Researcher: Which surface of the target, a Streptomyces ABM domain-containing protein, does this nanobody cover?

The target sequence: MPLPETNDAGRGSVMFVNRFTLSGSAEDFEAAFAGTAEFLCRRPGFRWHTLLVPAETGHRAAGTRPQYVNVAVWDDEASFRAALAHPNFPAHAAALRALSTSEPALYRHRQVRVAPDVPAPSGPGGWSV

The starting binder: QVQLVETGGGLVQPGGSLRLSCTASGFTFSDYWMNWVRQAPGKGLEWLSLIENKDGYPSYADSVKGRFTISRDNAKNTLYLQMNSLQPDDTAVYFCAREDHKDPLQLFNARYHWGQGTQVTVSS

Co-folded model of the target and the binder:
Amino acid sequence: MPLPETNDAGRGSVMFVNRFTLSGSAEDFEAAFAGTAEFLCRRPGFRWHTLLVPAETGHRAAGTRPQYVNVAVWDDEASFRAALAHPNFPAHAAALRALSTSEPALYRHRQVRVAPDVPAPSGPGGWSV
Amino acid sequence: QVQLVETGGGLVQPGGSLRLSCTASGFTFSDYWMNWVRQAPGKGLEWLSLIENKDGYPSYADSVKGRFTISRDNAKNTLYLQMNSLQPDDTAVYFCAREDHKDPLQLFNARYHWGQGTQVTVSS
Repeated sequence: MPLPETNDAGRGSVMFVNRFTLSGSAEDFEAAFAGTAEFLCRRPGFRWHTLLVPAETGHRAAGTRPQYVNVAVWDDEASFRAALAHPNFPAHAAALRALSTSEPALYRHRQVRVAPDVPAPSGPGGWSV
Repeated sequence: QVQLVETGGGLVQPGGSLRLSCTASGFTFSDYWMNWVRQAPGKGLEWLSLIENKDGYPSYADSVKGRFTISRDNAKNTLYLQMNSLQPDDTAVYFCAREDHKDPLQLFNARYHWGQGTQVTVSS
């Protein structure tokens, strides 16, 4: 049985998730990431992103390198891939690779739920889509 | 065995110029994207520039655009960085690095193979 269709496959937003493990300092990484995010947020089809850190760092083993997760939403896969094909993207990616390793992956929304009586998130792009 | 050896560093006055070289061996040099990265005293790594394989397109960090020029001589297996208008905050160890990747998504996680580095000191 194929999975049920969500929306028109060519028109649904996509979510990019990239987990970074730092080899450099967090200060340097966040500066490089801000430059990359500023570039990407100006590309057609960008909706919003958030850079995340673990909420509970006390469970991390001593000496483990810091981790970040970027979550970004784009209008569709084509817009996301066009942004990565931009001639200036390699410079941004290289800046991050100097400071980290990462695990990039692209996802489609499968299910979305919002608590009753809570307004949909108002951030860039919103979660309801 | 992949080897990358940087040369051409040294002491230079503010406003001066240097050309760094990176001699590559142990792989087909022309097939790979090559990078320059630096590390200032007490700081992390800063990516500066890359040049794509063959006689490919160069890219630069904003901090060095217009002052630094990356180039490659595939016949000599050598990568270059021409550095002009050097200032004290350009003082760092400069590394060349080889990378590979297959598509733009993999640019986020392509691996580097590093050289040993060469010291550049800019002071009056």

Modeller: It covers a largely hydrophobic patch of helices and neighbouring strands. The binder's CDR3 loop makes most of the contacts, around target Phe16, Leu84, Phe89 and Arg97. CDR1 and CDR2 meet target Pro90, while framework residues rest on nearby alanines. Numbering is sequential along each chain, not by an antibody scheme. All structures and binding effects here are computed predictions, not measurements.

Researcher: How does leucine in place of binder Phe108 affect the bound state?

Modeller: It is predicted to be destabilised. Phe108 lies against target Phe16, Leu84, Phe89 and Pro104, whereas the leucine variant has no reliable placement. A smaller side chain probably fills that hydrophobic pocket less well. The starting binder remains our working design.

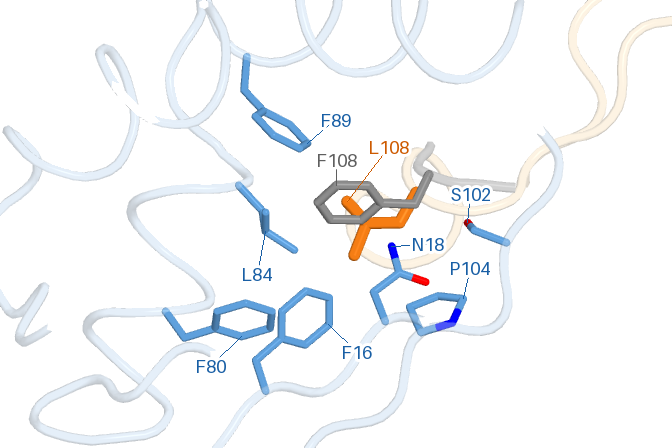
Leucine (orange) in place of binder Phe108 (gray), with target residues including Phe16, Leu84 and Phe89 in blue. Each close-up shows one of several predicted models, with close polar atoms joined by dashes; the description keeps to bonds found in a majority of the models.

Researcher: Would I regret ordering tryptophan in place of binder Phe108?

Modeller: No, predicted binding improves. Tryptophan keeps those contacts and the backbone hydrogen bond to target Ser102, and also reaches target Phe20, Thr36, Leu40 and Leu96. Its larger ring system seems to fill the pocket better, though binder Leu105 loses touch with target Pro104. Trp108 joins the working design.

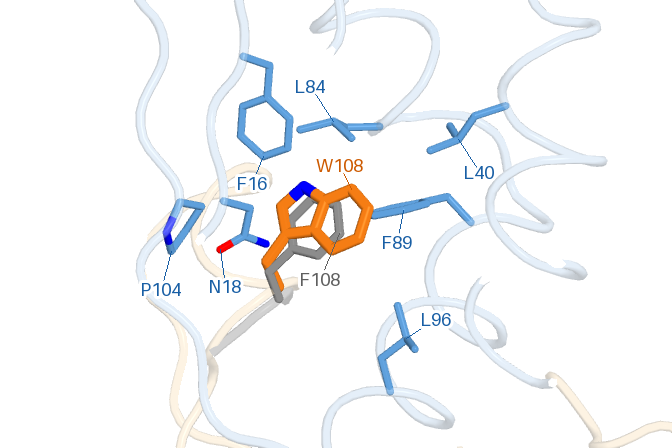
Tryptophan in place of binder Phe108, among target Phe16, Leu40, Phe89 and Leu96.

Researcher: Judge the variant with alanine in place of binder Glu99 and histidine in place of Tyr112: does binding drop?

Modeller: Yes, it is predicted to drop steeply. Both original residues hold target Arg97, Glu99 through a salt bridge and Tyr112 through a hydrogen bond. The variant has no dependable pose, perhaps because that grip is lost, but neither mutation can be blamed individually. Both are discarded.

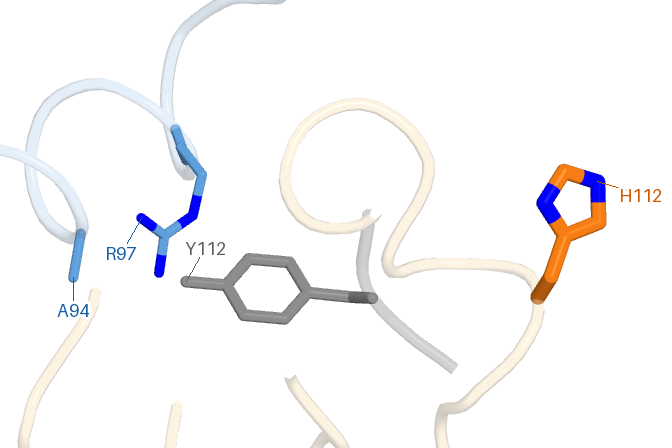
Histidine in place of binder Tyr112, overlaid on the earlier pose beside target Ala94 and Arg97.

Researcher: My colleague thinks phenylalanine in place of binder Trp33 weakens binding. Is that true?

Modeller: Yes, by a wide margin in the prediction. Trp33 rests on target Pro90, and with phenylalanine the binder's position becomes uncertain. Aromatic faces suit proline rings, and the smaller one may give less support in this setting. Trp33 stays.

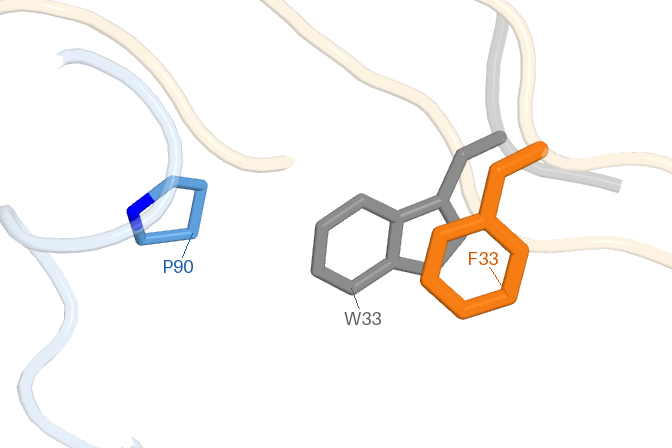
Phenylalanine in place of binder Trp33, beside target Pro90.

Researcher: Would binding be better or worse with tyrosine in place of binder Ala110?

Modeller: Far worse, as modelled. Alanine's methyl group sits against target Arg97, and no convincing complex emerges with tyrosine. There may be too little room for a ring, so we keep alanine.

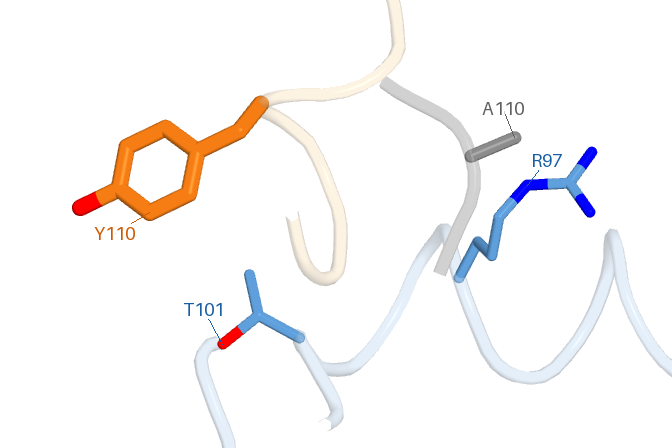
Tyrosine in place of binder Ala110, overlaid on the earlier pose near target Arg97 and Thr101.

Researcher: Does tryptophan in place of binder Tyr112 make a better or a worse binder?

Modeller: A far better one, by prediction. Tyrosine's hydrogen bond to target Arg97 goes, but tryptophan still lies against that arginine and also covers target Ala94 and Ala98. A broad ring plausibly suits the flat surface these alanines offer. Binder Ala110 also gains a backbone hydrogen bond to Arg97, and binder Pro104 meets target Ala85. Trp112 is carried forward.

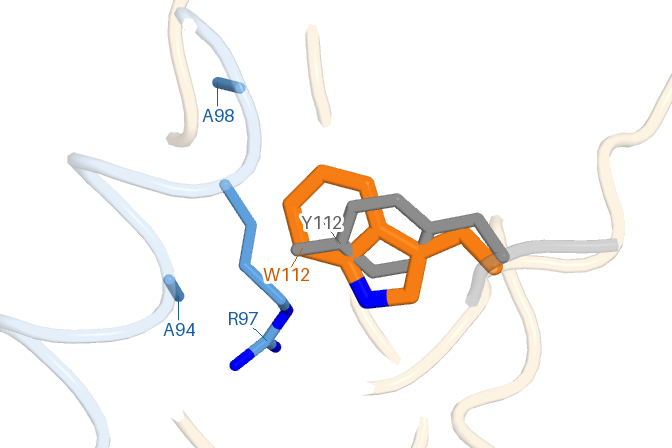
Tryptophan in place of binder Tyr112, with target Ala94, Arg97 and Ala98.

Researcher: What happens to the bound state with phenylalanine in place of binder Leu50 and glutamate in place of Leu107?

Modeller: It is predicted to be greatly destabilised. Both leucines touch target Pro90, and Leu107 also meets target Phe89. The variant cannot be placed reliably. Extra bulk or a charge on this nonpolar patch could be responsible, and neither mutation is kept.

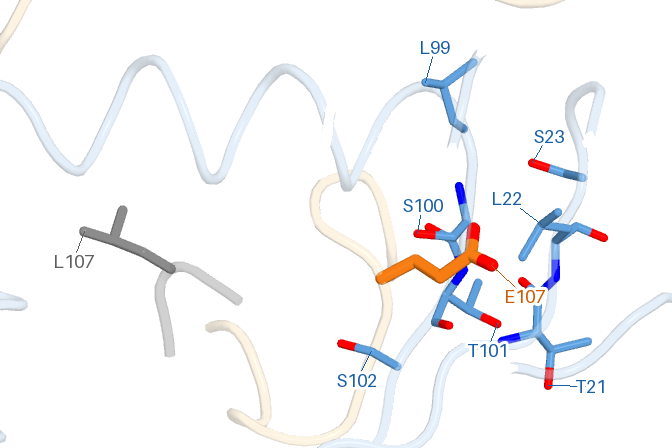
Glutamate in place of binder Leu107, overlaid on the earlier pose, with target residues including Thr21, Leu99 and Ser102.

Researcher: With Trp112 now present, would I regret ordering phenylalanine in place of binder Trp33?

Modeller: Probably, since computed binding gets worse. Phenylalanine keeps the contact with target Pro90, and binder Glu99 gains packing against target Arg97, so the contacts don't explain the decline. The working design is unchanged.

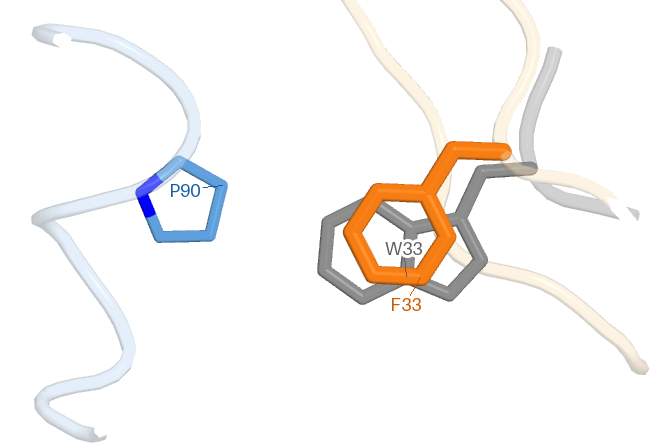
Phenylalanine in place of binder Trp33, next to target Pro90.

Researcher: Judge phenylalanine in place of binder Trp108: does binding drop?

Modeller: Yes, predicted binding drops. This reversal gives up target Phe20, Thr36, Leu40 and Leu96, and binder Ala110 loses its packing against target Arg97. That supports the idea that the pocket prefers the larger ring. Trp108 stays.

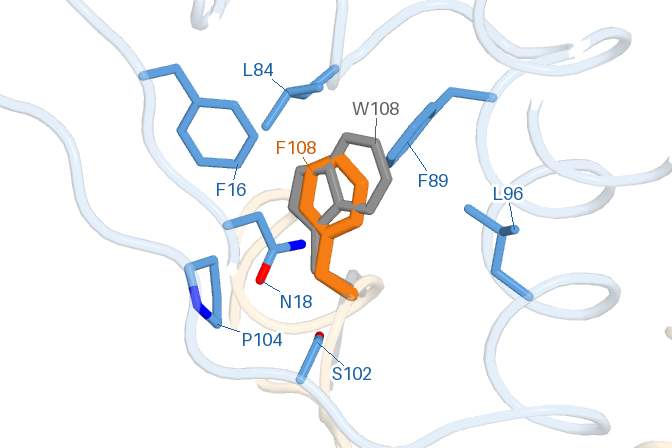
Phenylalanine in place of binder Trp108, among target Phe16, Leu84, Phe89 and Leu96.

Researcher: Is my colleague justified in expecting poorer binding with serine in place of binder Ala110?

Modeller: Yes, it is modelled as much poorer. Alanine offers target Arg97 both packing and a backbone hydrogen bond, while serine only grazes it. Binder Pro104, Trp108 and Asn109 also lose contacts with target Ala85, Leu84 and Ser102, respectively, suggesting that the polar group unsettles the loop. Alanine remains.

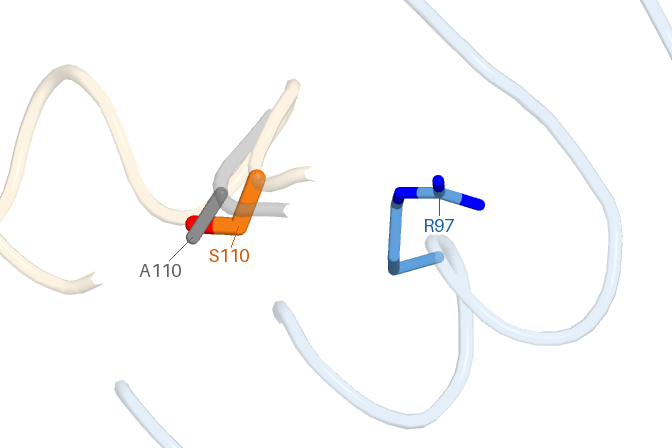
Serine in place of binder Ala110, beside target Arg97.

Researcher: Is binding better or worse with histidine in place of binder Tyr57 and arginine in place of Leu107?

Modeller: Neither, it is expected to be similar. Position 57 has no lasting contact either way. Arginine keeps target Pro90 and adds Ala93, but gives up Phe89 and the backbone bond to Arg97. Binder Asp103 gains a salt bridge to target Arg81, while binder Glu99 loses its bridge to Arg97. These and other shifts may cancel out. Neither mutation is adopted.

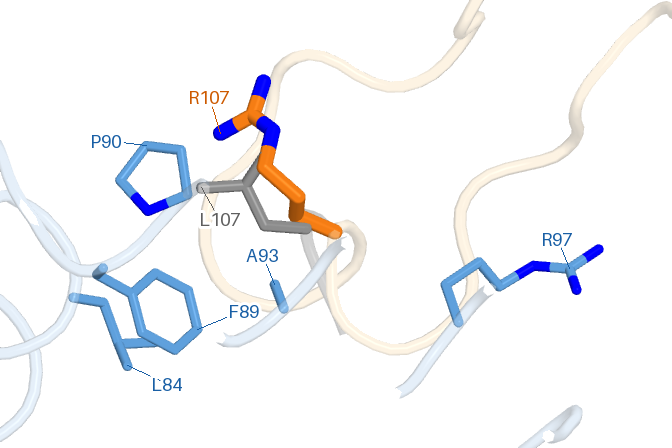
Arginine in place of binder Leu107, with target Phe89, Pro90, Ala93 and Arg97.

Researcher: Assess tyrosine in place of binder Trp33 together with glutamate in place of Trp112: a better or a worse binder?

Modeller: A much worse one, the prediction says. The tryptophans cover target Pro90 and the helix around Arg97, and this variant finds no clear pose. Lost nonpolar surface is a plausible cause, though each mutation's share is unknown. Both are set aside.

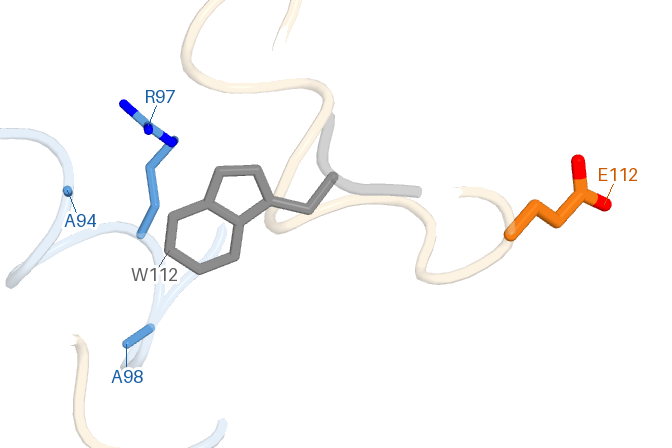
Glutamate in place of binder Trp112, overlaid on the earlier pose by target Ala94, Arg97 and Ala98.

Researcher: How would you characterise the bound state with tyrosine in place of binder Leu107 and isoleucine in place of Trp112?

Modeller: Strongly destabilised, as computed, with no trustworthy pose. Tyrosine might crowd target Phe89 and Pro90, where leucine fits, or isoleucine might cover too little of the helix beneath Trp112. We take neither.

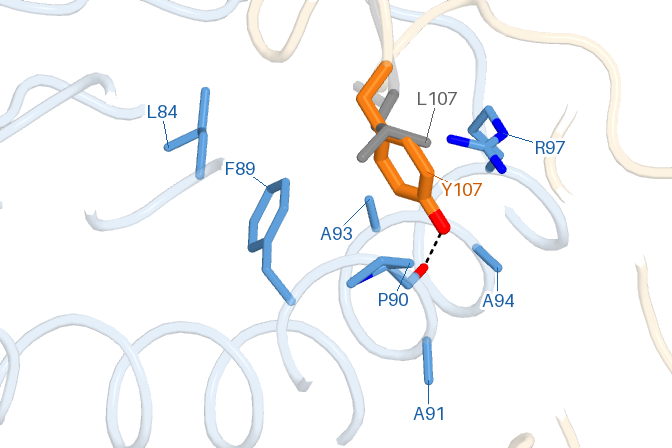
Tyrosine in place of binder Leu107, near target Phe89, Pro90 and Arg97.

Researcher: Is leucine in place of binder Trp112 a mutation I'd regret?

Modeller: Probably, as predicted binding gets far worse. Tryptophan spans target Ala94, Arg97 and Ala98, while leucine leaves the complex poorly defined. Hydrophobicity alone seems insufficient here without a broad, flat ring. Trp112 stays.

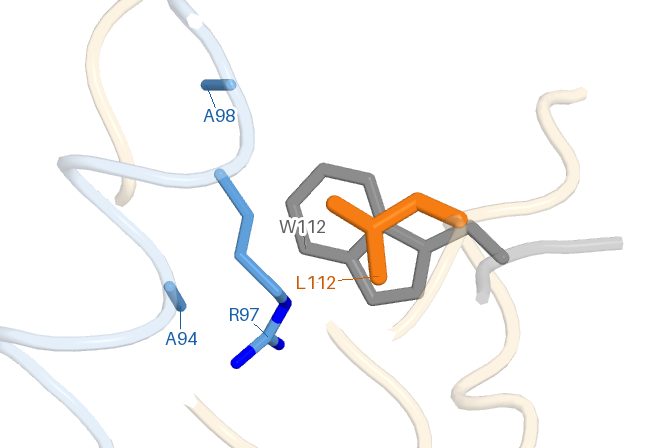
Leucine in place of binder Trp112, with target Ala94, Arg97 and Ala98.

Researcher: Does binding drop with asparagine in place of binder Glu99?

Modeller: Yes, sharply in the model, and the binder has no settled placement. Shorter and neutral, asparagine cannot reproduce the salt bridge to target Arg97, which is probably costly when nothing compensates. Glu99 is retained.

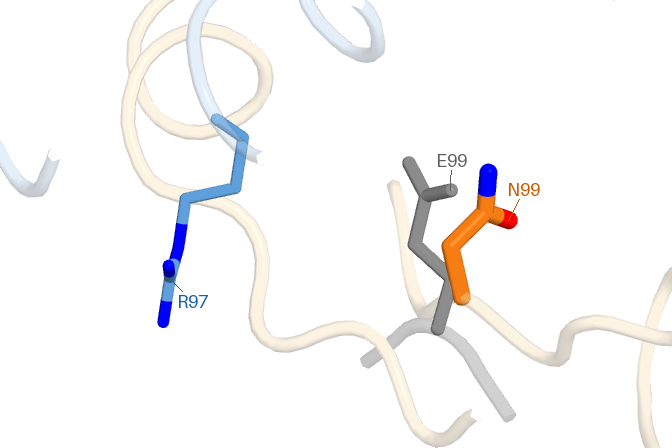
Asparagine in place of binder Glu99, beside target Arg97.

Researcher: My colleague expects weaker binding with phenylalanine in place of binder Trp33 plus glutamine in place of Glu52. Do you agree?

Modeller: No, it is predicted to bind more strongly. Phe33 still rests on target Pro90. Glu52 has no persistent contact, but glutamine hydrogen-bonds to the backbone of target Pro87, as its amide can donate where a carboxylate cannot. Binder Tyr57 now touches Pro87 and hydrogen-bonds to target Asn88. Since Phe33 alone fares worse in this same working design, glutamine likely supplies the gain. Both mutations are carried forward.

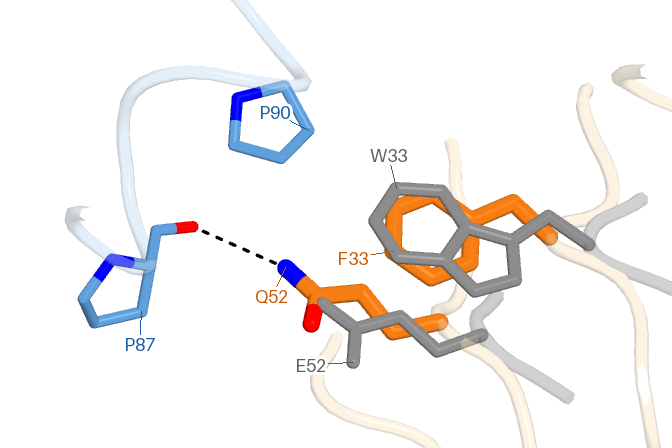
Phenylalanine in place of binder Trp33 and glutamine in place of Glu52, with target Pro87 and Pro90.

Researcher: Would it bind better or worse with glycine in place of binder Ser59?

Modeller: Neither, predicted binding is about the same. Both residues only brush target Ala91, so there seems little to gain or lose. Serine stays.

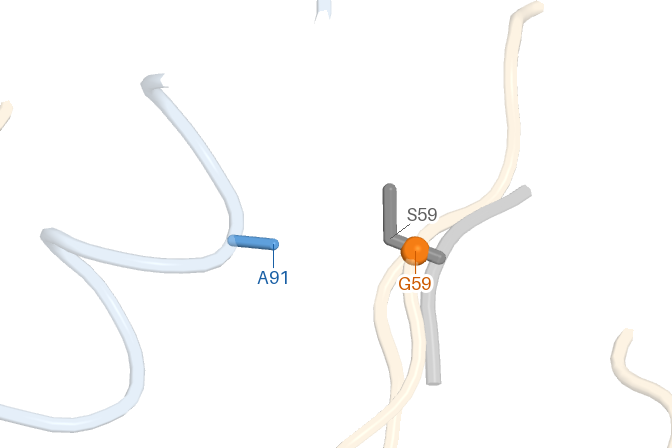
Glycine in place of binder Ser59, near target Ala91.

Researcher: Which design comes out best overall?

Modeller: The one carrying Phe33, Gln52, Trp108 and Trp112. It is predicted to bind far better than the start, with a confidently modelled interface.

Its sequence: QVQLVETGGGLVQPGGSLRLSCTASGFTFSDYFMNWVRQAPGKGLEWLSLIQNKDGYPSYADSVKGRFTISRDNAKNTLYLQMNSLQPDDTAVYFCAREDHKDPLQLWNARWHWGQGTQVTVSS

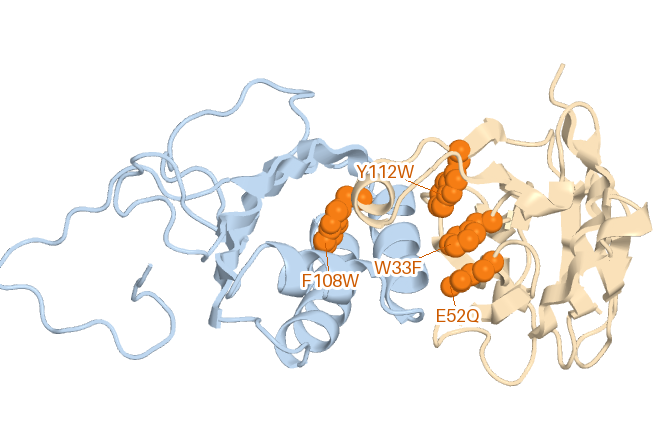
The whole final complex, with the target pale blue, the binder pale orange and side chains differing from the start as orange spheres.

Researcher: What does this target want from a binder?

Modeller: The predictions favor tryptophan at binder position 108, filling the hydrophobic pocket, and at 112, lying across target Ala94, Arg97 and Ala98. Around that arginine, they also favor the binder's negatively charged Glu99 and small, nonpolar Ala110.

Around target Pro90, the preferred binder keeps leucines at 50 and 107, though neither is varied alone, and an aromatic ring at 33. Glutamine at binder position 52 offers a hydrogen bond to target Pro87, with binder Tyr57 alongside. Phe33 comes out ahead only with that glutamine, and Trp33 with Gln52 remains untested.

The predictions argue against shrinking the binder's rings at 108 or 112, removing the charge at 99, or adding bulk or polarity at 110.